Interviewer: The target is a CARD domain-containing protein from Cyprinoidei.

Target sequence: MSSFEAQFVDRNFAALVQKVTSVMAIADELKNKDMMHNEKYSEIRVEKTSQDKMRRLFEALHAGGDAVKYAFYYALRNHEPYLFRDLGGGEAMDYMDGNQNNQLR

Starting minibinder: SEEEEEEEELLEELRRELRALEREHDAILEELFRLAAEVQKNGGSEEERRRIEELMPIASDIAYGGFDEKIAEYKAAA

Backbone model:
């Protein structure tokens, strides 16, 4: 069974394209985890709009498979916490510390 | 008020439990992400790919079985 996190990423494609603005922050996190090839990172960087950046990022997620989608899920929570929750992301952060952005995940 | 103090104590207990689960989850995610990086870099060995498949449901179970269960217990008590 594909994980909830990977399924979350796939089912929210359209919303993520339209609403994610911190695309490069997320891409930076994935690159820092060695989960993104330099060529794809460059393709994302040169796009003019956040929508097209996010479309290029999805190509990397699909190529990387469920584990990379898993990493994207937590990167999204780090950089777009309100959008993450609006789309049905896990609520545990709401209880632990709403002011803390934890980059260790 | 007494009700506010009691709810604060329940929330503090929830936070302790969620942080304990988070530490366990983080350890699993650290290994998962290390393996995923190997797969991205060189395709990964069959053993590494199998290990990713073993770890992902464990991580999800903590996130959605463990975290959700503790949150539900808090909501029922509050």
């Amino acid at each position: 069974m594909s994980s909830f996190e990977a399924q979350f990423v796939d089912r929210n494609f359209a919303a993520l394209v339209q609403k994610v603005t911190s695309v490069m922050a997320i891409a930076d996190e994935l690159k820092n985890k060695d989960m993104m090839h330099n060529e794809k990172y460059s393709e994302i960087r040169v796009e003019k709009t956040s929508q097209d950046k996010m479309r290029r990022l999805f190509e990397a997620l699909h190529a990387g498979g469920d584990a990379v989608k898993y990493a994207f899920y937590y990167a999204l929570r780090n950089h777009e916490p309100y959008l993450f929750r609006d789309l049905g992301g896990g609520e545990a952060m709401d209880y632990m510390d709403g002011n803390q952005n934890n980059q260790l995940r | 008020s007494e009700e506010e103090e009691e709810e604060e104590e329940l929330l503090e207990e929830l936070r302790r439990e969620l942080r304990a689960l988070e530490r366990e989850h983080d350890a699993i995610l650290e290994e998962l992400f290390r393996l995923a990086a190997e797969v991205q870099k060189n395709g990964g060995s069959e053993e590494e790919r199998r290990r990713i498949e073993e770890l992902m449901p464990i991580a999800s179970d903590i996130a959605y079985g463990g975290f959700d269960e503790k949150i539900a217990e808090y909501k029922a008590a509050a």

Designer: Every structure and binding outcome here is predicted, and none is measured.

Interviewer: What happens with methionine in place of Leu29 and phenylalanine in place of Tyr74 in the binder?

Designer: Leu29 rests against the target's Tyr70 and Tyr74, while the binder's own Tyr74 meets target Tyr95. Predicted binding is greatly reduced from the starting sequence, and no reliable complex emerges. Either mutation could be responsible.

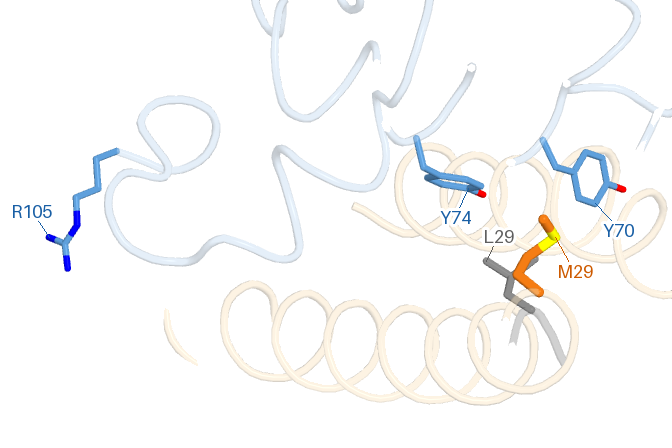
Methionine (orange) in place of binder Leu29 (gray), with target Tyr70, Tyr74 and Arg105 in blue. The close-ups each come from a single predicted structure, whose polar contacts are dashed; a bond that most other predictions lack is treated as absent in the text.

Interviewer: And tryptophan in place of the binder's Ala36?

Designer: This first-helix alanine just grazes target Met35 and Ala67. The candidate is predicted to bind far worse than the parent sequence, meaning the best design so far. Its placement is uncertain, but the space probably cannot hold so large a ring.

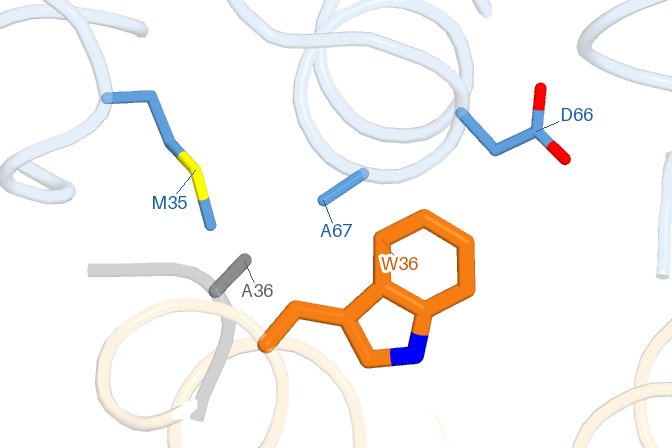
Tryptophan in place of binder Ala36, with target Met35, Asp66 and Ala67.

Interviewer: What about glutamate in place of Arg15, with glycine in place of Ala63?

Designer: Binder Arg15 hydrogen-bonds to the backbone of target Tyr95, and binder Ala63 brushes target Glu5 and Tyr74. Computed binding goes down sharply, leaving no dependable structure. The charge reversal may hurt, or glycine may loosen the second helix.

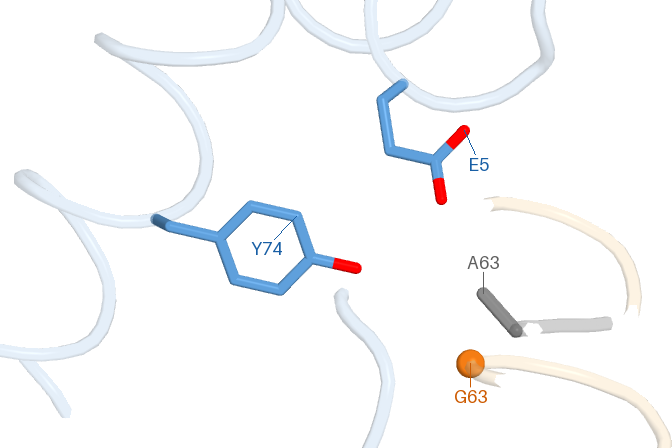
Glycine in place of binder Ala63, with target Glu5 and Tyr74.

Interviewer: Suppose the binder has aspartate in place of Glu22 and tyrosine in place of Ser60.

Designer: Glu22 touches target Met96 and forms a salt bridge with target Arg105. Ser60 hydrogen-bonds to target Glu5 and Tyr70. This candidate is much less likely to bind, by the model, and has no clear docking position. Aspartate may fall short of its partners, or tyrosine may crowd a small polar site.

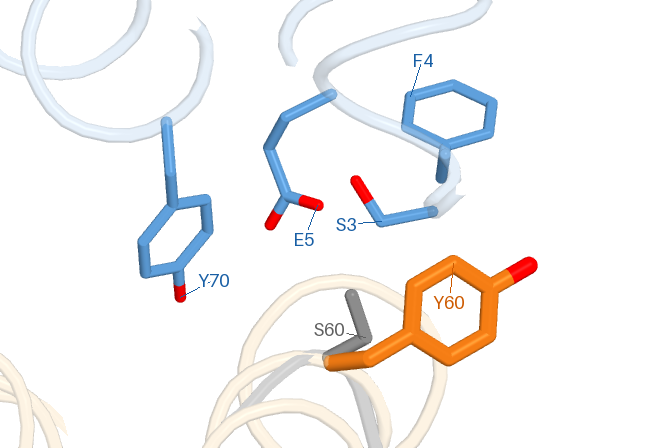
Tyrosine in place of binder Ser60, with target Phe4, Glu5 and Tyr70.

Interviewer: How does valine in place of Ile52 fare alongside phenylalanine in place of Met56?

Designer: On the binder's second helix, Ile52 skims target Ala67, and Met56 lies against target Asp66, Ala67 and Tyr70. Predicted affinity is lower. Phenylalanine keeps those neighbors, but valine has no lasting contact, and binder Gln40 loses target His37 and Val68. The rigid ring may disturb nearby packing, though valine could also contribute.

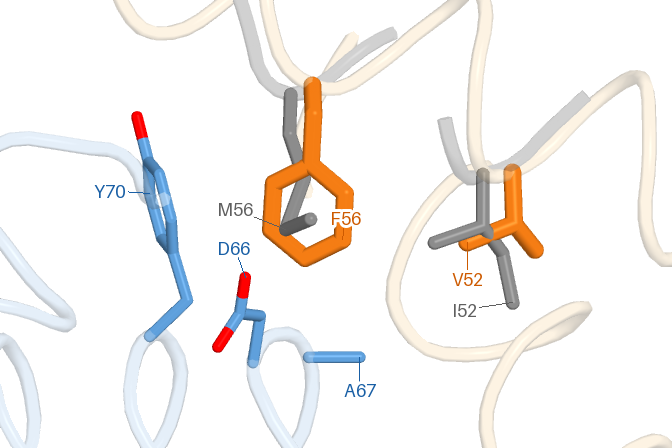
Valine in place of binder Ile52 and phenylalanine in place of Met56, with target Asp66, Ala67 and Tyr70.

Interviewer: And alanine in place of Leu14, with leucine in place of Glu22?

Designer: Binder Leu14 touches target Tyr95, and binder Glu22 meets target Met96 and Arg105. Predicted binding is strongly reduced. Leucine keeps the Met96 contact but cannot form the salt bridge, alanine no longer reaches the target, and binder Leu18 loses Met96. These losses plausibly add up.

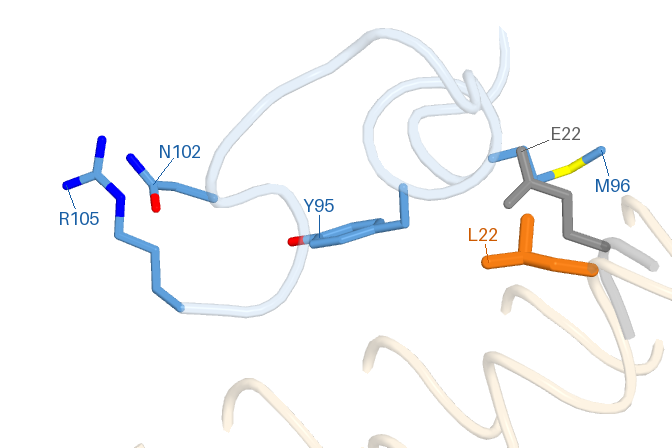
Leucine in place of binder Glu22, with target Tyr95, Met96 and Arg105.

Interviewer: What of phenylalanine in place of Leu29 and serine in place of Met56?

Designer: Both binder residues press on target Tyr70, among other neighbors. Predicted affinity is far lower, with no trustworthy arrangement of the chains. Adding bulk at one position and removing it at the other may spoil the fit around that ring.

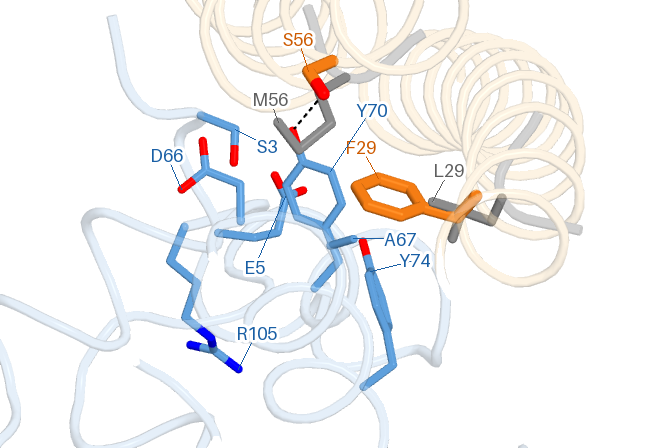
Phenylalanine in place of binder Leu29 and serine in place of Met56, with target Asp66, Tyr70 and Tyr74.

Interviewer: What does aspartate in place of the binder's Phe33 do?

Designer: Phe33 nestles among target Lys33, Met35, Tyr70 and Ala71. Computed binding goes down steeply, and the model cannot place the binder with confidence. A short, charged side chain probably leaves this largely nonpolar patch unfilled and is costly to bury.

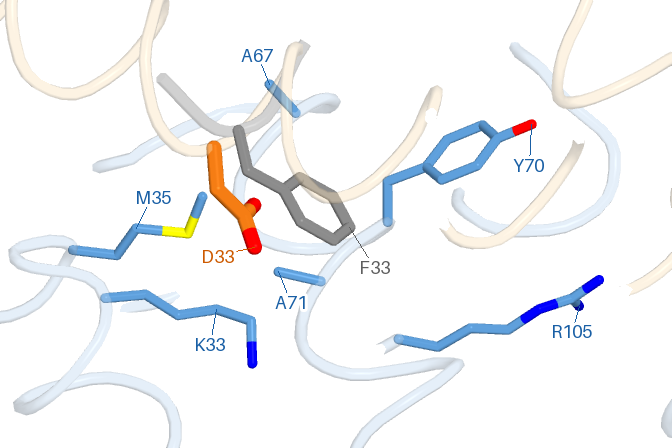
Aspartate in place of binder Phe33, overlaid on the parent pose, with target Lys33, Met35, Tyr70 and Ala71.

Interviewer: How about lysine in place of Asp26, plus alanine in place of Leu32?

Designer: Binder Asp26 pairs with target Arg105, and binder Leu32 leans on target Tyr70. The candidate is predicted to bind much worse, without a credible complex. Repulsion from the arginine and thinner packing on the tyrosine are both possible causes.

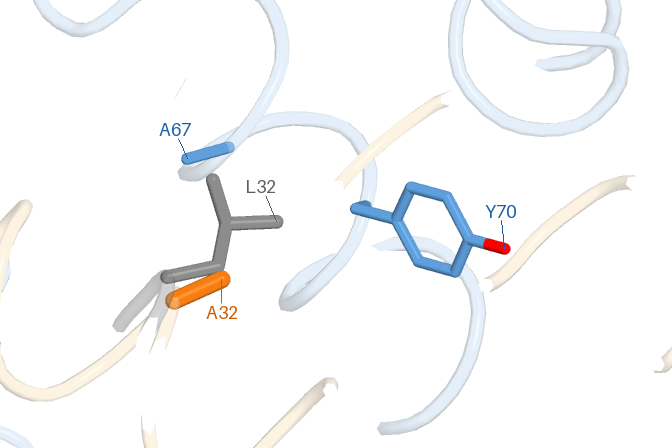
Alanine in place of binder Leu32, with target Ala67 and Tyr70.

Interviewer: And aspartate in place of Arg15, alone?

Designer: That binder arginine bonds to the backbone of target Tyr95. Predicted binding is greatly reduced, and the new contacts are uncertain. Aspartate cannot donate that hydrogen bond, and together with the earlier glutamate candidate, this suggests negative charge is unwelcome here.

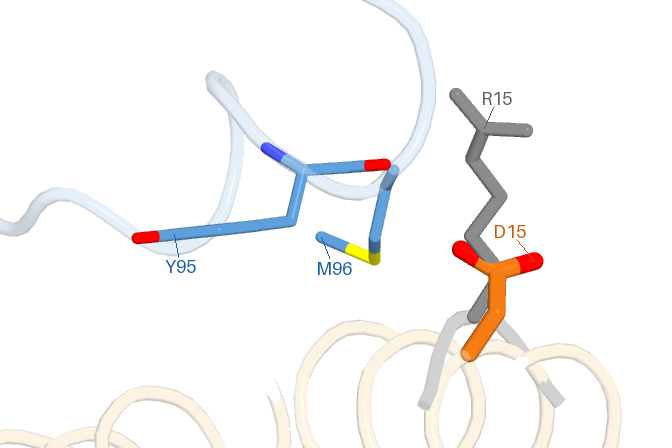
Aspartate in place of binder Arg15, overlaid on the parent pose, with target Tyr95 and Met96.

Interviewer: What happens with histidine in place of the binder's Tyr64?

Designer: The tyrosine, on the second helix, sits against target Phe4. Predicted binding is improved. Histidine keeps that contact and also touches and hydrogen-bonds to target Glu5. A smaller polar ring seems to suit a site with an aromatic residue beside an acid. This candidate becomes the parent sequence.

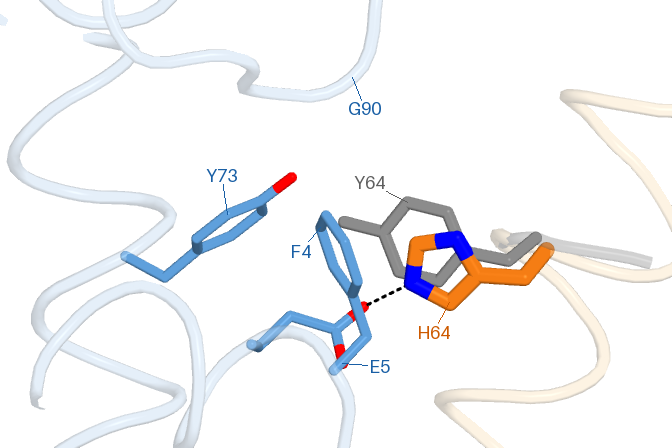
Histidine in place of binder Tyr64, with target Phe4 and Glu5.

Interviewer: And lysine in place of the binder's Glu8?

Designer: Glu8 lies early in the first helix, without a consistent target partner. Predicted binding is essentially unchanged. Lysine finds no partner either, which probably explains why the charge reversal is tolerated. The mutation is not kept.

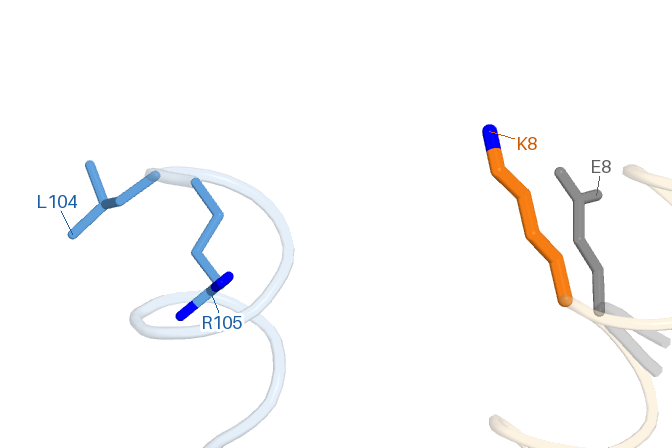
Lysine in place of binder Glu8, with target Leu104 and Arg105.

Interviewer: What about glycine in place of Ala59, with proline in place of Glu69?

Designer: Both are on the binder's second helix. Ala59 touches target Tyr70 and bonds to it through the backbone, while Glu69 has no regular contact. Computed binding goes up, and both mutations join the parent sequence. Glycine only grazes Tyr70, and proline stays off the target, but the binder shifts. Its Leu18 gains target Tyr95, its Ala36 gains target Met35, and its His25 trades a hydrogen bond to target Tyr70 for one to target Tyr74. Binder Leu14 and Arg15 let go of Tyr95. Glycine and proline usually destabilize helices, so either might allow this reseating.

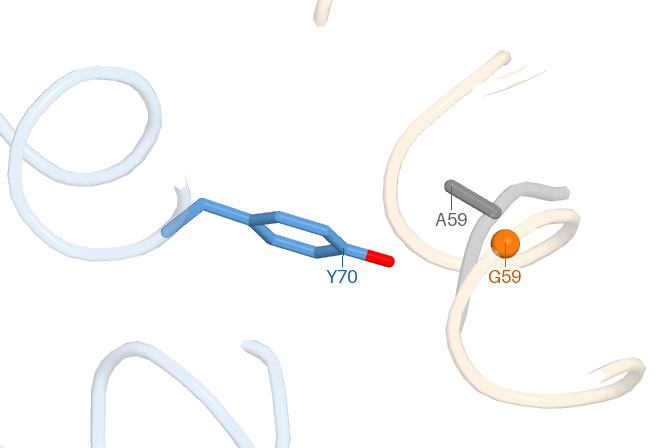
Glycine in place of binder Ala59, with target Tyr70.

Interviewer: Suppose the binder has arginine in place of Ala37 and glycine in place of Ala63.

Designer: Ala37 abuts target Asp34, and Ala63 lightly contacts target Glu5 and Tyr74. By the model, this candidate is far less likely to bind, and no convincing complex forms. Arginine may be too bulky despite the nearby acid. Glycine at 63 is also suspect, given its earlier appearance, but neither candidate isolates it.

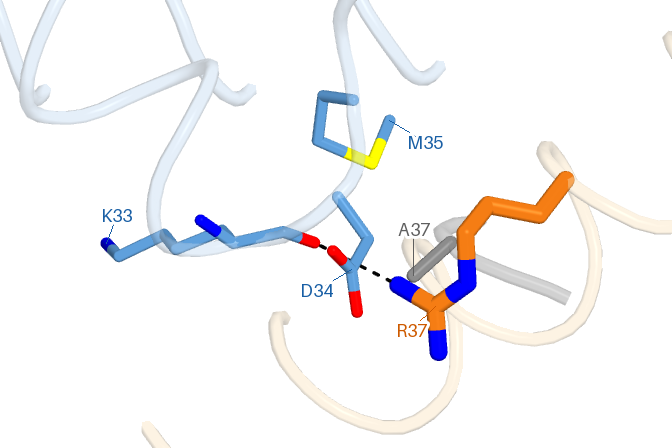
Arginine in place of binder Ala37, with target Lys33, Asp34 and Met35.

Interviewer: How does phenylalanine in place of the binder's Tyr74 do by itself?

Designer: In the current parent sequence, that tyrosine has no persistent target contact. Predicted affinity is lower. Phenylalanine has none either, yet the binder moves, gaining some contacts while its Phe67 leaves target Ala92 and Met96. The contacts do not explain why the hydroxyl matters.

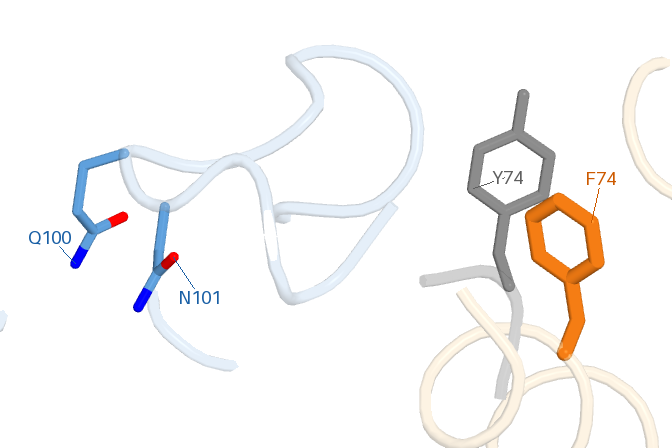
Phenylalanine in place of binder Tyr74, with target Gln100 and Asn101.

Interviewer: And leucine in place of the binder's Glu12?

Designer: Glu12 has only a glancing contact with target Arg105. Computed binding stays about level. Leucine does not engage the target, so this position seems peripheral, and the parent sequence stands.

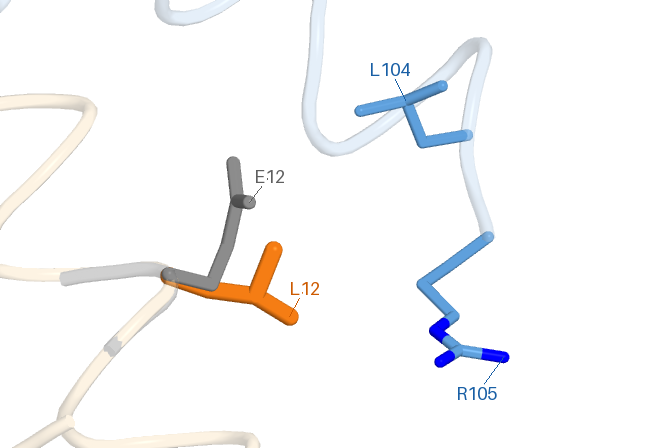
Leucine in place of binder Glu12, with target Leu104 and Arg105.

Interviewer: What of isoleucine in place of Leu18, together with leucine in place of His64?

Designer: Binder Leu18 touches target Tyr95, and binder His64 meets target Phe4 and bonds to Glu5. The candidate is predicted to bind far worse. The binder shifts and isoleucine loses contact. The new leucine touches target Phe4 and Gly90 but cannot hydrogen-bond to Glu5. That fits a preference for a polar ring at 64, although the other mutation may share the blame.

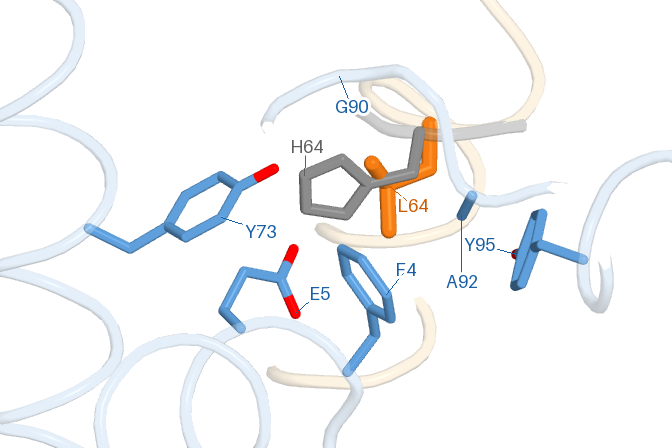
Leucine in place of binder His64, with the parent overlaid on the new pose, beside target Phe4, Glu5 and Gly90.

Interviewer: What does alanine in place of the binder's Met56 do?

Designer: Met56 lies against target Asp66 and Tyr70, and its backbone bonds to that tyrosine. Predicted affinity is much lower. Alanine retains only the packing with Tyr70, and binder Ser60 loses a hydrogen bond to the same residue. Methionine's length and flexibility probably matter, which also fits the phenylalanine and serine candidates.

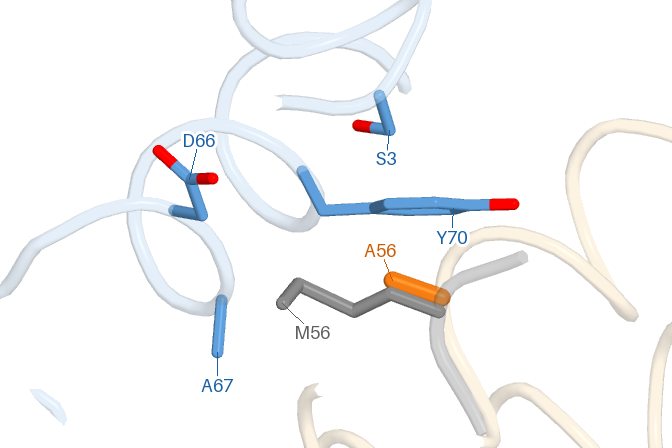
Alanine in place of binder Met56, with target Asp66, Ala67 and Tyr70.

Interviewer: And aspartate in place of the binder's Ser60?

Designer: The serine hydrogen-bonds to target Glu5 and Tyr70. Computed binding goes down sharply. Aspartate still bonds to Tyr70 and reaches the backbone of target Phe4, but it puts negative charge beside Glu5. That repulsion likely outweighs the added bond.

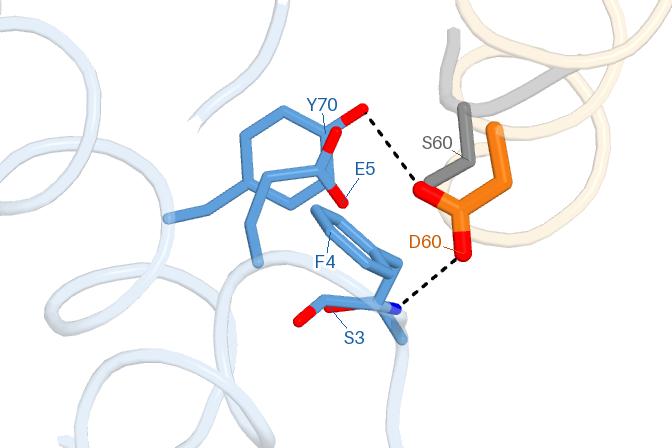
Aspartate in place of binder Ser60, with target Phe4, Glu5 and Tyr70.

Interviewer: Which design comes out best overall?

Designer: The one with histidine in place of Tyr64, glycine in place of Ala59 and proline in place of Glu69. It is predicted to bind far better than the starting binder.

Its sequence is: SEEEEEEEELLEELRRELRALEREHDAILEELFRLAAEVQKNGGSEEERRRIEELMPIGSDIAHGGFDPKIAEYKAAA

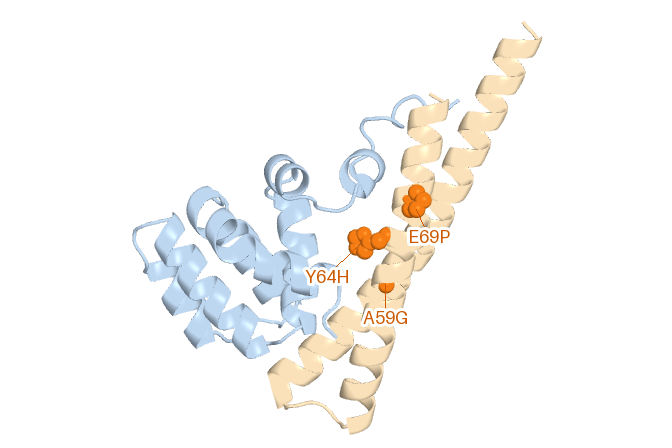
The final complex, with the target pale blue, the binder pale orange and the side chains that differ from the start as orange spheres.

Interviewer: So what does this target want from a binder?

Designer: The predictions favor hydrophobic packing around target Tyr70, supplied by binder Leu29, Leu32, aromatic Phe33 and long, flexible Met56. Beside target Glu5, they favor compact hydrogen-bonding groups: serine at binder position 60, and histidine at 64, which also covers target Phe4. Binder Leu18, Glu22, Phe67 and Ile71 extend the modelled interface over the patch around target Tyr95 and Met96. Binder His25, Gln40 and Asp68 add hydrogen bonds, though no mutation tests them.

The predictions also favor keeping the binder's Gly59 and Pro69 as a pair, along with its Tyr74. They argue against acids at binder positions 15, 33 and 60, a bulky ring at 36 and a short side chain at 56.